# Changing a nanobody against diphthamide biosynthesis protein 3

Target, diphthamide biosynthesis protein 3 from Saccharomycetales: MVLYDEIDLEDMSFDSESNTFFYPCPCGDQFQVSVDKLMDDSADMHIAACPNCGLEVSVRFEPDYLYELTGRQPEAQSVPEEVYV

Starting nanobody, numbered sequentially: QVQLVESGGGLAQAGGSLRLSCAASGRLSSNYDAAWFRQPPGKEREFVAAGRARTGRTYYADSVKGRFTISRDNAKNTVYLQMNSLKPEDTAVYYCAALDIRDPGHRDFNVYWGQGTQVTVSS

Co-folded model of the target and the binder:
Amino acid sequence: MVLYDEIDLEDMSFDSESNTFFYPCPCGDQFQVSVDKLMDDSADMHIAACPNCGLEVSVRFEPDYLYELTGRQPEAQSVPEEVYV
Amino acid sequence: QVQLVESGGGLAQAGGSLRLSCAASGRLSSNYDAAWFRQPPGKEREFVAAGRARTGRTYYADSVKGRFTISRDNAKNTVYLQMNSLKPEDTAVYYCAALDIRDPGHRDFNVYWGQGTQVTVSS
Repeated sequence: MVLYDEIDLEDMSFDSESNTFFYPCPCGDQFQVSVDKLMDDSADMHIAACPNCGLEVSVRFEPDYLYELTGRQPEAQSVPEEVYV
Repeated sequence: QVQLVESGGGLAQAGGSLRLSCAASGRLSSNYDAAWFRQPPGKEREFVAAGRARTGRTYYADSVKGRFTISRDNAKNTVYLQMNSLKPEDTAVYYCAALDIRDPGHRDFNVYWGQGTQVTVSS
């Protein structure tokens, strides 16, 4: 496995038509990873691969960023508002 | 208009060393990322080494790790590939590439390629 870098998802560009994140590759193509791939909890590490040269990057992200960008929101959750003494 | 010119290729014996240079001219940003690729005879082009301008980190294909070193002289606008402990399987045309990312969204970028320099390693 040849990792070119570790990158933050926030530094990738998102294409809403394909639901895919892209990052420039030095070969002239782009590393890419789909939303579905990033949502897959079975993976030990989230990888975006360049389809032309086979380079890979590991992708770090906060789930909230991914949910906000893709229109998926966390389920509603209760937040305790009050403190009683 | 950007031009990359590789030099330093040639014939080497196994165990020997060569140093490739990639001189860039034209309007590259000062923060372009550099990479070396190679195409062995009858094979597809493969990744060799890269350097990220922003972080200074370097990355190598497993086949060259520990033997090759990428470096950069920003004053000369030149990228180097130091190749030590050369093997016959290192025989290839070596290409340098420059990745110039021009916007924070990483959507406006260009990659420039050199014409290639031949490296031949005899046993």

All structures and effects on binding described here come from computation rather than experiment.

## R52M, F109Y and V111T

This mutant ranks worse than the starting design, which remains the template. In the template, Arg52 forms a salt bridge with target Asp5 and a hydrogen bond to Tyr23. Binder Phe109 rests on target Pro24 and Gln30, and binder Val111 on target Pro26 and Gly28. The mutant cannot be placed reliably, so its contacts offer no explanation.

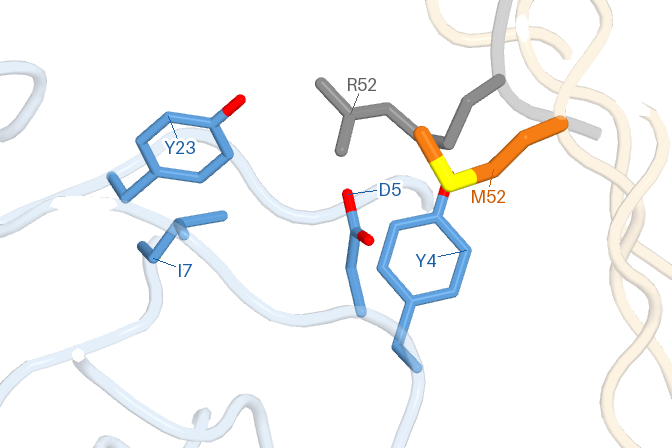
R52M near target Tyr4, Asp5 and Tyr23, with the old side chain gray, the new one orange and target residues blue. Here and below, any dashes link polar atoms that lie close in one sampled model; a bond that most other predictions lack is treated as absent in the text.

## A34V and H106G

Predicted affinity is about the same, and the template stays. Binder position 34 makes no lasting contact either way. Glycine gives up His106's hydrogen bond to the target's Asp11 backbone and most of its packing, but binder Gly105 gains a backbone hydrogen bond to target Ser13, which may compensate.

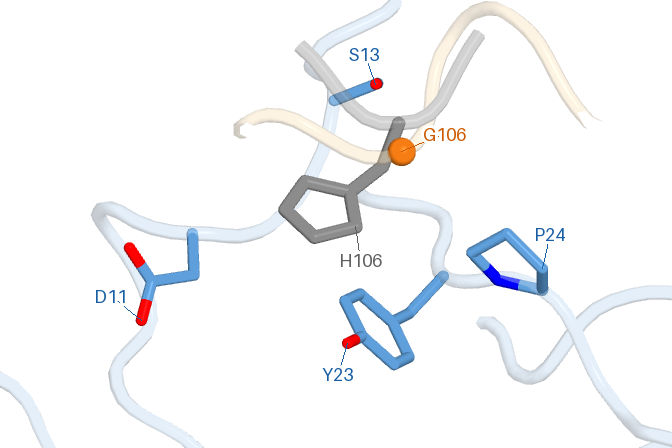
H106G beside target Asp11, Ser13, Tyr23 and Pro24.

## R52I and V111T

The pair comes out ahead in the prediction and becomes the template. Ile52 loses arginine's polar contacts but stays against target Tyr4. Thr111, similar in shape to valine, adds a hydroxyl and hydrogen bonds to the target backbone at Pro26 and Gly28. These bonds plausibly help, although neither change is tested alone.

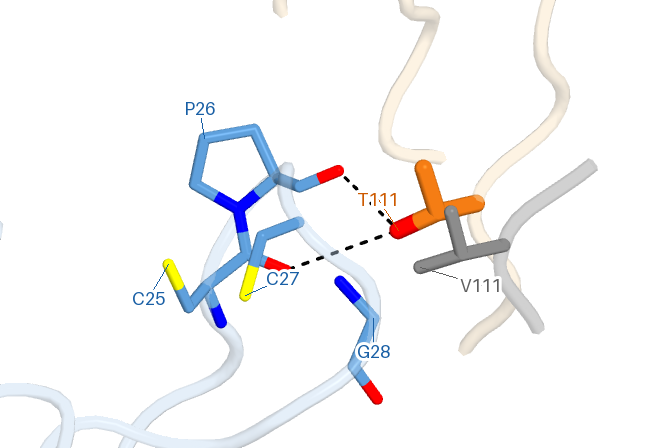
V111T beside target Cys25, Pro26, Cys27 and Gly28.

## Y59T

By the model, this mutant is far more likely to bind, and the change is kept. Tyr59 lies across target Leu3, Tyr4 and Asp5. Threonine still touches Tyr4 and hydrogen bonds to the backbone of Leu3 and Tyr4, and binder Arg57 gains the same contacts. Removing the bulky ring probably lets this part of CDR2 settle against the target's main chain.

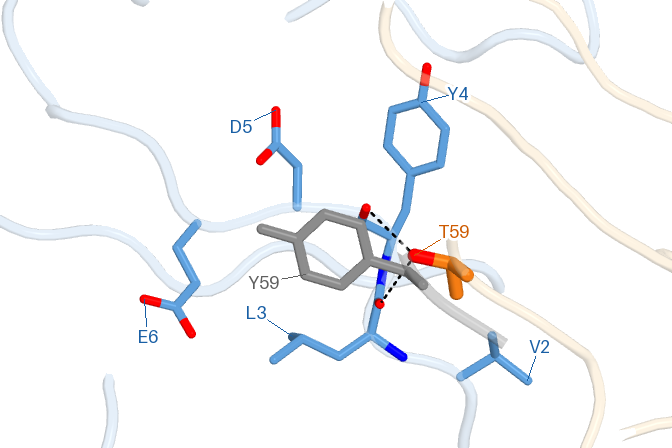
Y59T along the target stretch from Val2 to Glu6.

## A50R

Predicted affinity is far lower, so the template keeps Ala50. Its methyl group sits against target Tyr4, while the mutant has no dependable binding geometry. A long, charged side chain probably cannot fit this space.

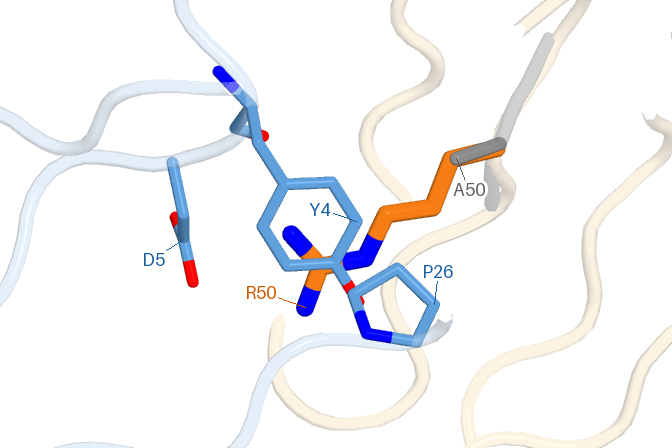
A50R laid onto the template's pose, near target Tyr4, Asp5 and Pro26.

## A35E, I52K and H106K

Together these rank far worse and are dropped. In the template, Ala35 touches target Pro26, Ile52 meets target Tyr4 and Asp5, and His106 contacts target Asp11, Tyr23 and Pro24. Placing charges against these rings may be costly, but the mutant's placement is too uncertain to tell.

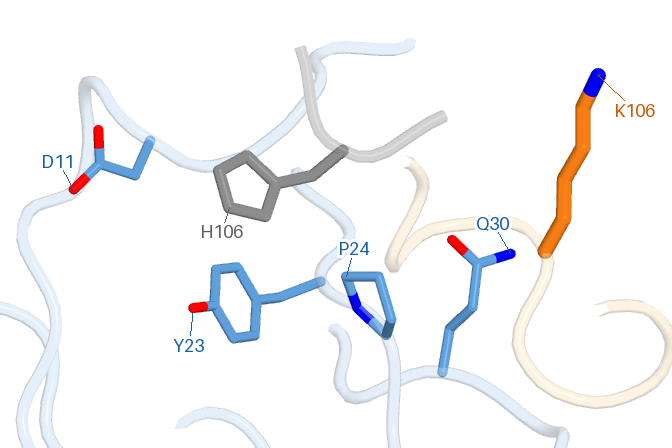
H106K overlaid on the template's pose, with target Asp11, Tyr23, Pro24 and Gln30.

## G105N

The prediction comes out about level, leaving the template unchanged. Both glycine and asparagine only graze target Asp11 and Ser13, so the added amide seems to have little to do.

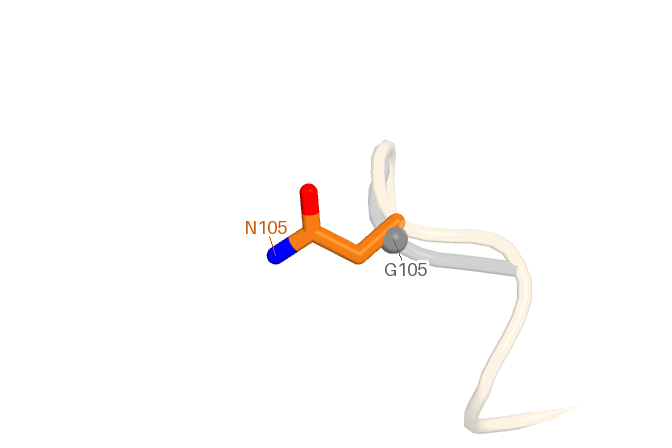
G105N, with no target residue near enough to draw.

## T59V, D100E and G105N

This mutant ranks better, and all three changes carry forward. Val59 keeps the contact with target Tyr4 but loses threonine's hydrogen bonds, suggesting that compact shape matters more here than the hydroxyl. Binder position 100 makes no stable contact before or after, and Asn105 only brushes the target.

Elsewhere, binder Arg54 gains a hydrogen bond to the target's Glu6 backbone, while binder Ala35 and Arg57 lose packing. G105N alone is neutral, but the gain cannot be assigned to any one change.

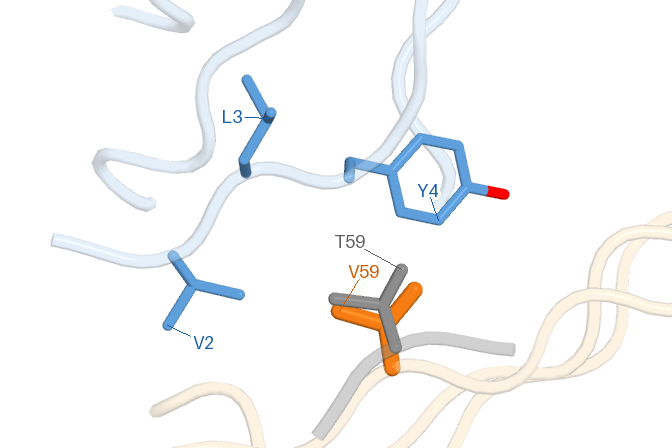
T59V next to target Val2, Leu3 and Tyr4.

## F109M

The mutant falls far behind in the prediction, and Phe109 stays. Methionine reaches the same target residues, Pro24 and Gln30, yet binder Arg107 loses contact with target Ser13, and binder Thr111 loses its bond to target Pro26. The flat, rigid ring may brace CDR3 in a way that a flexible chain cannot.

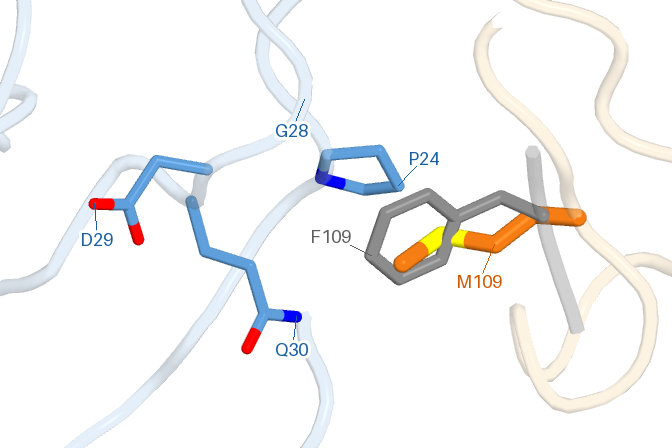
F109M among target Pro24, Gly28, Asp29 and Gln30.

## I52M, L99N and N105G

The model finds this combination far less likely to bind, so it is set aside. Met52 and Gly105 keep their predecessors' contacts. Leu99 covers target Pro24, Cys25 and Pro26, whereas asparagine bonds to the Cys25 backbone and lies against Pro26 only.

Binder Arg54 and His106 also lose hydrogen bonds to the target backbone, although binder Arg57 gains a salt bridge with target Asp5. Reduced nonpolar cover over the prolines may contribute to the drop.

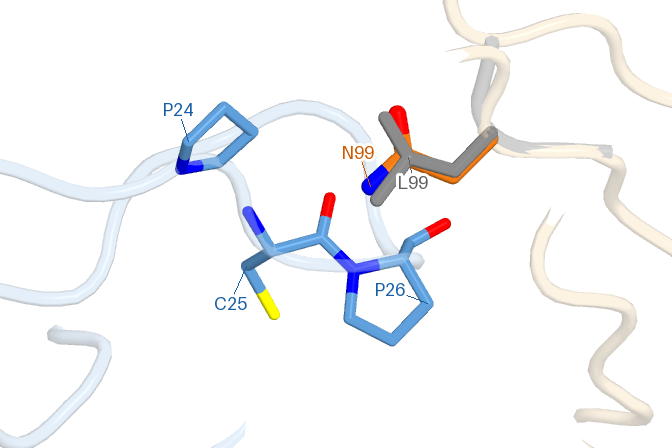
L99N against target Pro24, Cys25 and Pro26.

## I52M

On its own, this change ranks worse and is not kept. Methionine touches target Tyr4 and Asp5 just as isoleucine does, and binder Ala35 regains target Pro26, so the contacts do not explain the loss. The drop is smaller than in the preceding mutant, suggesting that L99N or N105G adds a cost there.

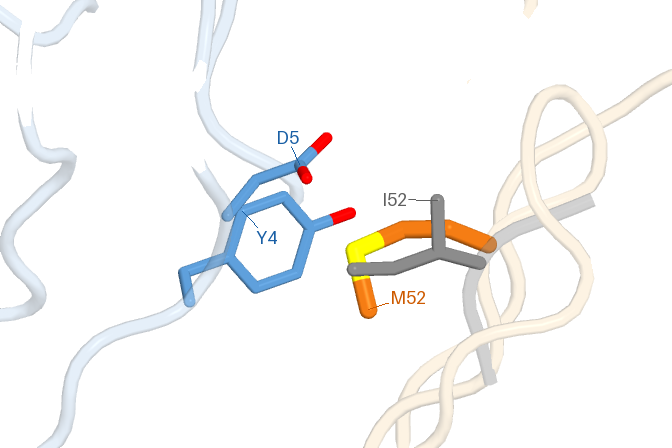
I52M beside target Tyr4 and Asp5.

## A50K, H106K and F109L

Predicted affinity is much lower, and the template stands. No trustworthy arrangement of the complex emerges. Lys50 may crowd target Tyr4, as suspected for arginine, and the other changes remove rings that rest on target Pro24. Their separate effects are unknown.

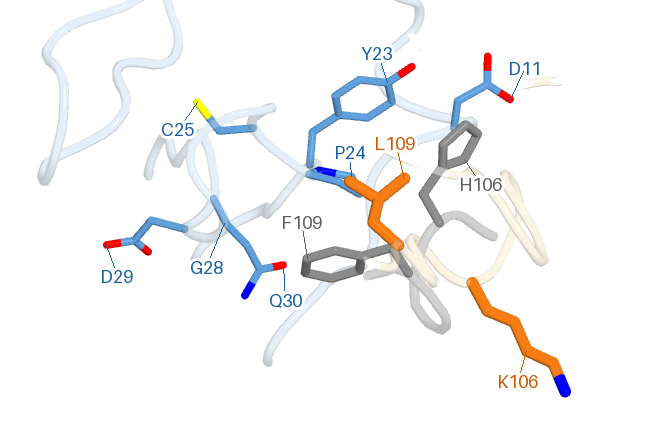
F109L and H106K laid onto the template's pose, near target Asp11, Tyr23, Pro24 and Gln30.

## I52E

Glutamate comes out behind in the prediction, so Ile52 remains. Packing against target Tyr4 and Asp5 gives way to a negative charge close to Asp5, which probably repels it. Binder Arg57 takes over the salt bridge to Asp5 from binder Arg54, and hydrogen bonds from binder Asp33 and Arg54 disappear.

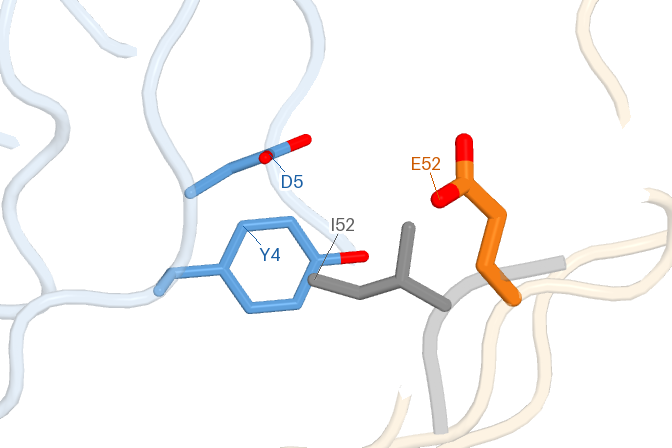
I52E near target Tyr4 and Asp5.

## D33E

This mutant ranks about the same, and the template keeps Asp33. Aspartate hydrogen bonds to target Tyr4, which the longer glutamate hardly contacts. Binder Arg54 also loses its bond to target Glu6, while binder Ala35 and Thr111 gain packing. The lost bonds appear either minor or replaceable.

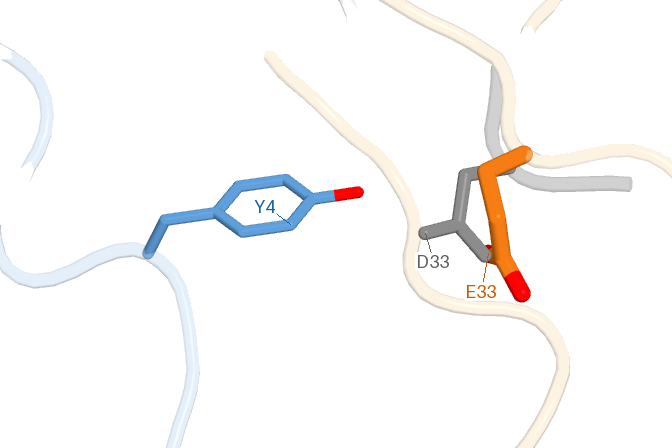
D33E beside target Tyr4.

## I52K, V59Y and N105G

The mutant is far less likely to bind, by the model, and is discarded. Lys52 adds a salt bridge with target Asp5, but binder Arg54 loses its own, and hydrogen bonds from binder Asp33 and Arg54 go too. Position 105 stays peripheral. Tyr59 again spreads over target Tyr4 and Asp5, and the Y59T result makes its bulk a likely contributor.

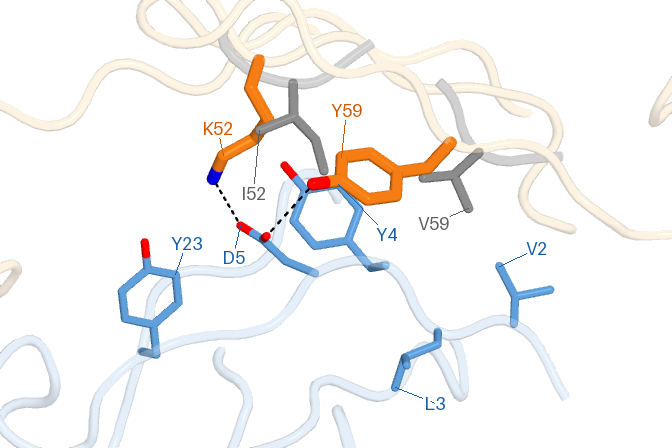
V59Y and I52K with target Val2, Leu3, Tyr4, Asp5 and Tyr23.

## N105F

Predicted affinity is essentially unchanged, so the template stays. Where Asn105 only skims the target, Phe105 makes a main-chain hydrogen bond to the target's Asp11 backbone. Binder His106 loses its contacts with target Asp11 and Tyr23, while binder Ile101 and Pro104 pick up Tyr23. The loop seems to trade one set of contacts for a comparable one.

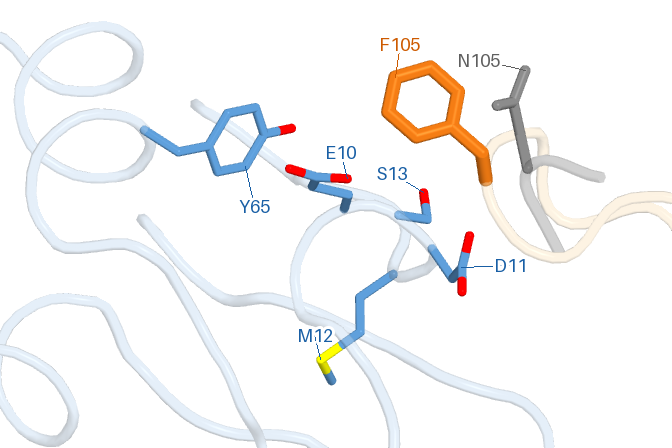
N105F near target Glu10, Asp11, Met12, Ser13 and Tyr65.

## The final design: R52I, Y59V, D100E, G105N and V111T

The best design is the template established by T59V, D100E and G105N. It ranks far better than the start, and its interface is predicted with confidence.

Final sequence: QVQLVESGGGLAQAGGSLRLSCAASGRLSSNYDAAWFRQPPGKEREFVAAGIARTGRTVYADSVKGRFTISRDNAKNTVYLQMNSLKPEDTAVYYCAALEIRDPNHRDFNTYWGQGTQVTVSS

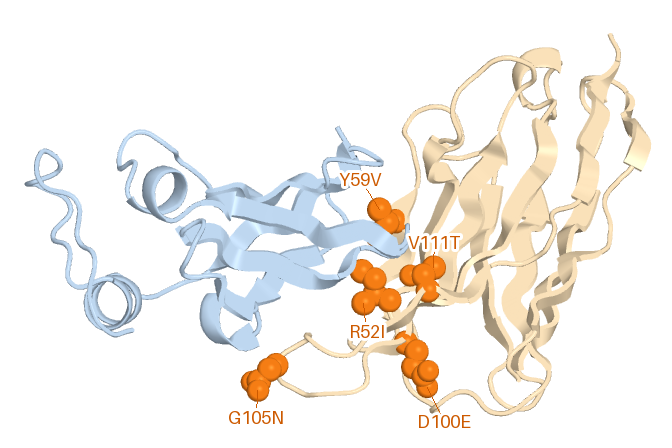
The whole final complex, with the target pale blue, the binder pale orange and side chains that differ from the start as orange spheres.

## What this target wants from a binder

Around target Tyr4, the predictions favor compact binder side chains: alanine at 50, isoleucine at 52, and threonine or valine at 59. Replacing Tyr59 gives the clearest gain from a single change. Nearby, binder Arg54 pairs with target Asp5, and both Arg54 and Arg57 bond to the target backbone.

Along target Pro24 to Gln30, the predictions favor an aromatic phenylalanine at binder position 109 and, on evidence from combined changes, nonpolar leucine at 99 and hydrogen-bonding threonine at 111. Binder Phe37, Ile101 and Trp113 also cover this patch but are untested. Binder position 105 is tolerant, and His106 can give way to glycine, at least alongside A34V.

The predictions argue against long, charged residues at 50, methionine or glutamate at 52, tyrosine at 59 and methionine at 109. A new hydrogen bond or salt bridge does not by itself signal higher predicted affinity, so weigh it against the contacts lost around it.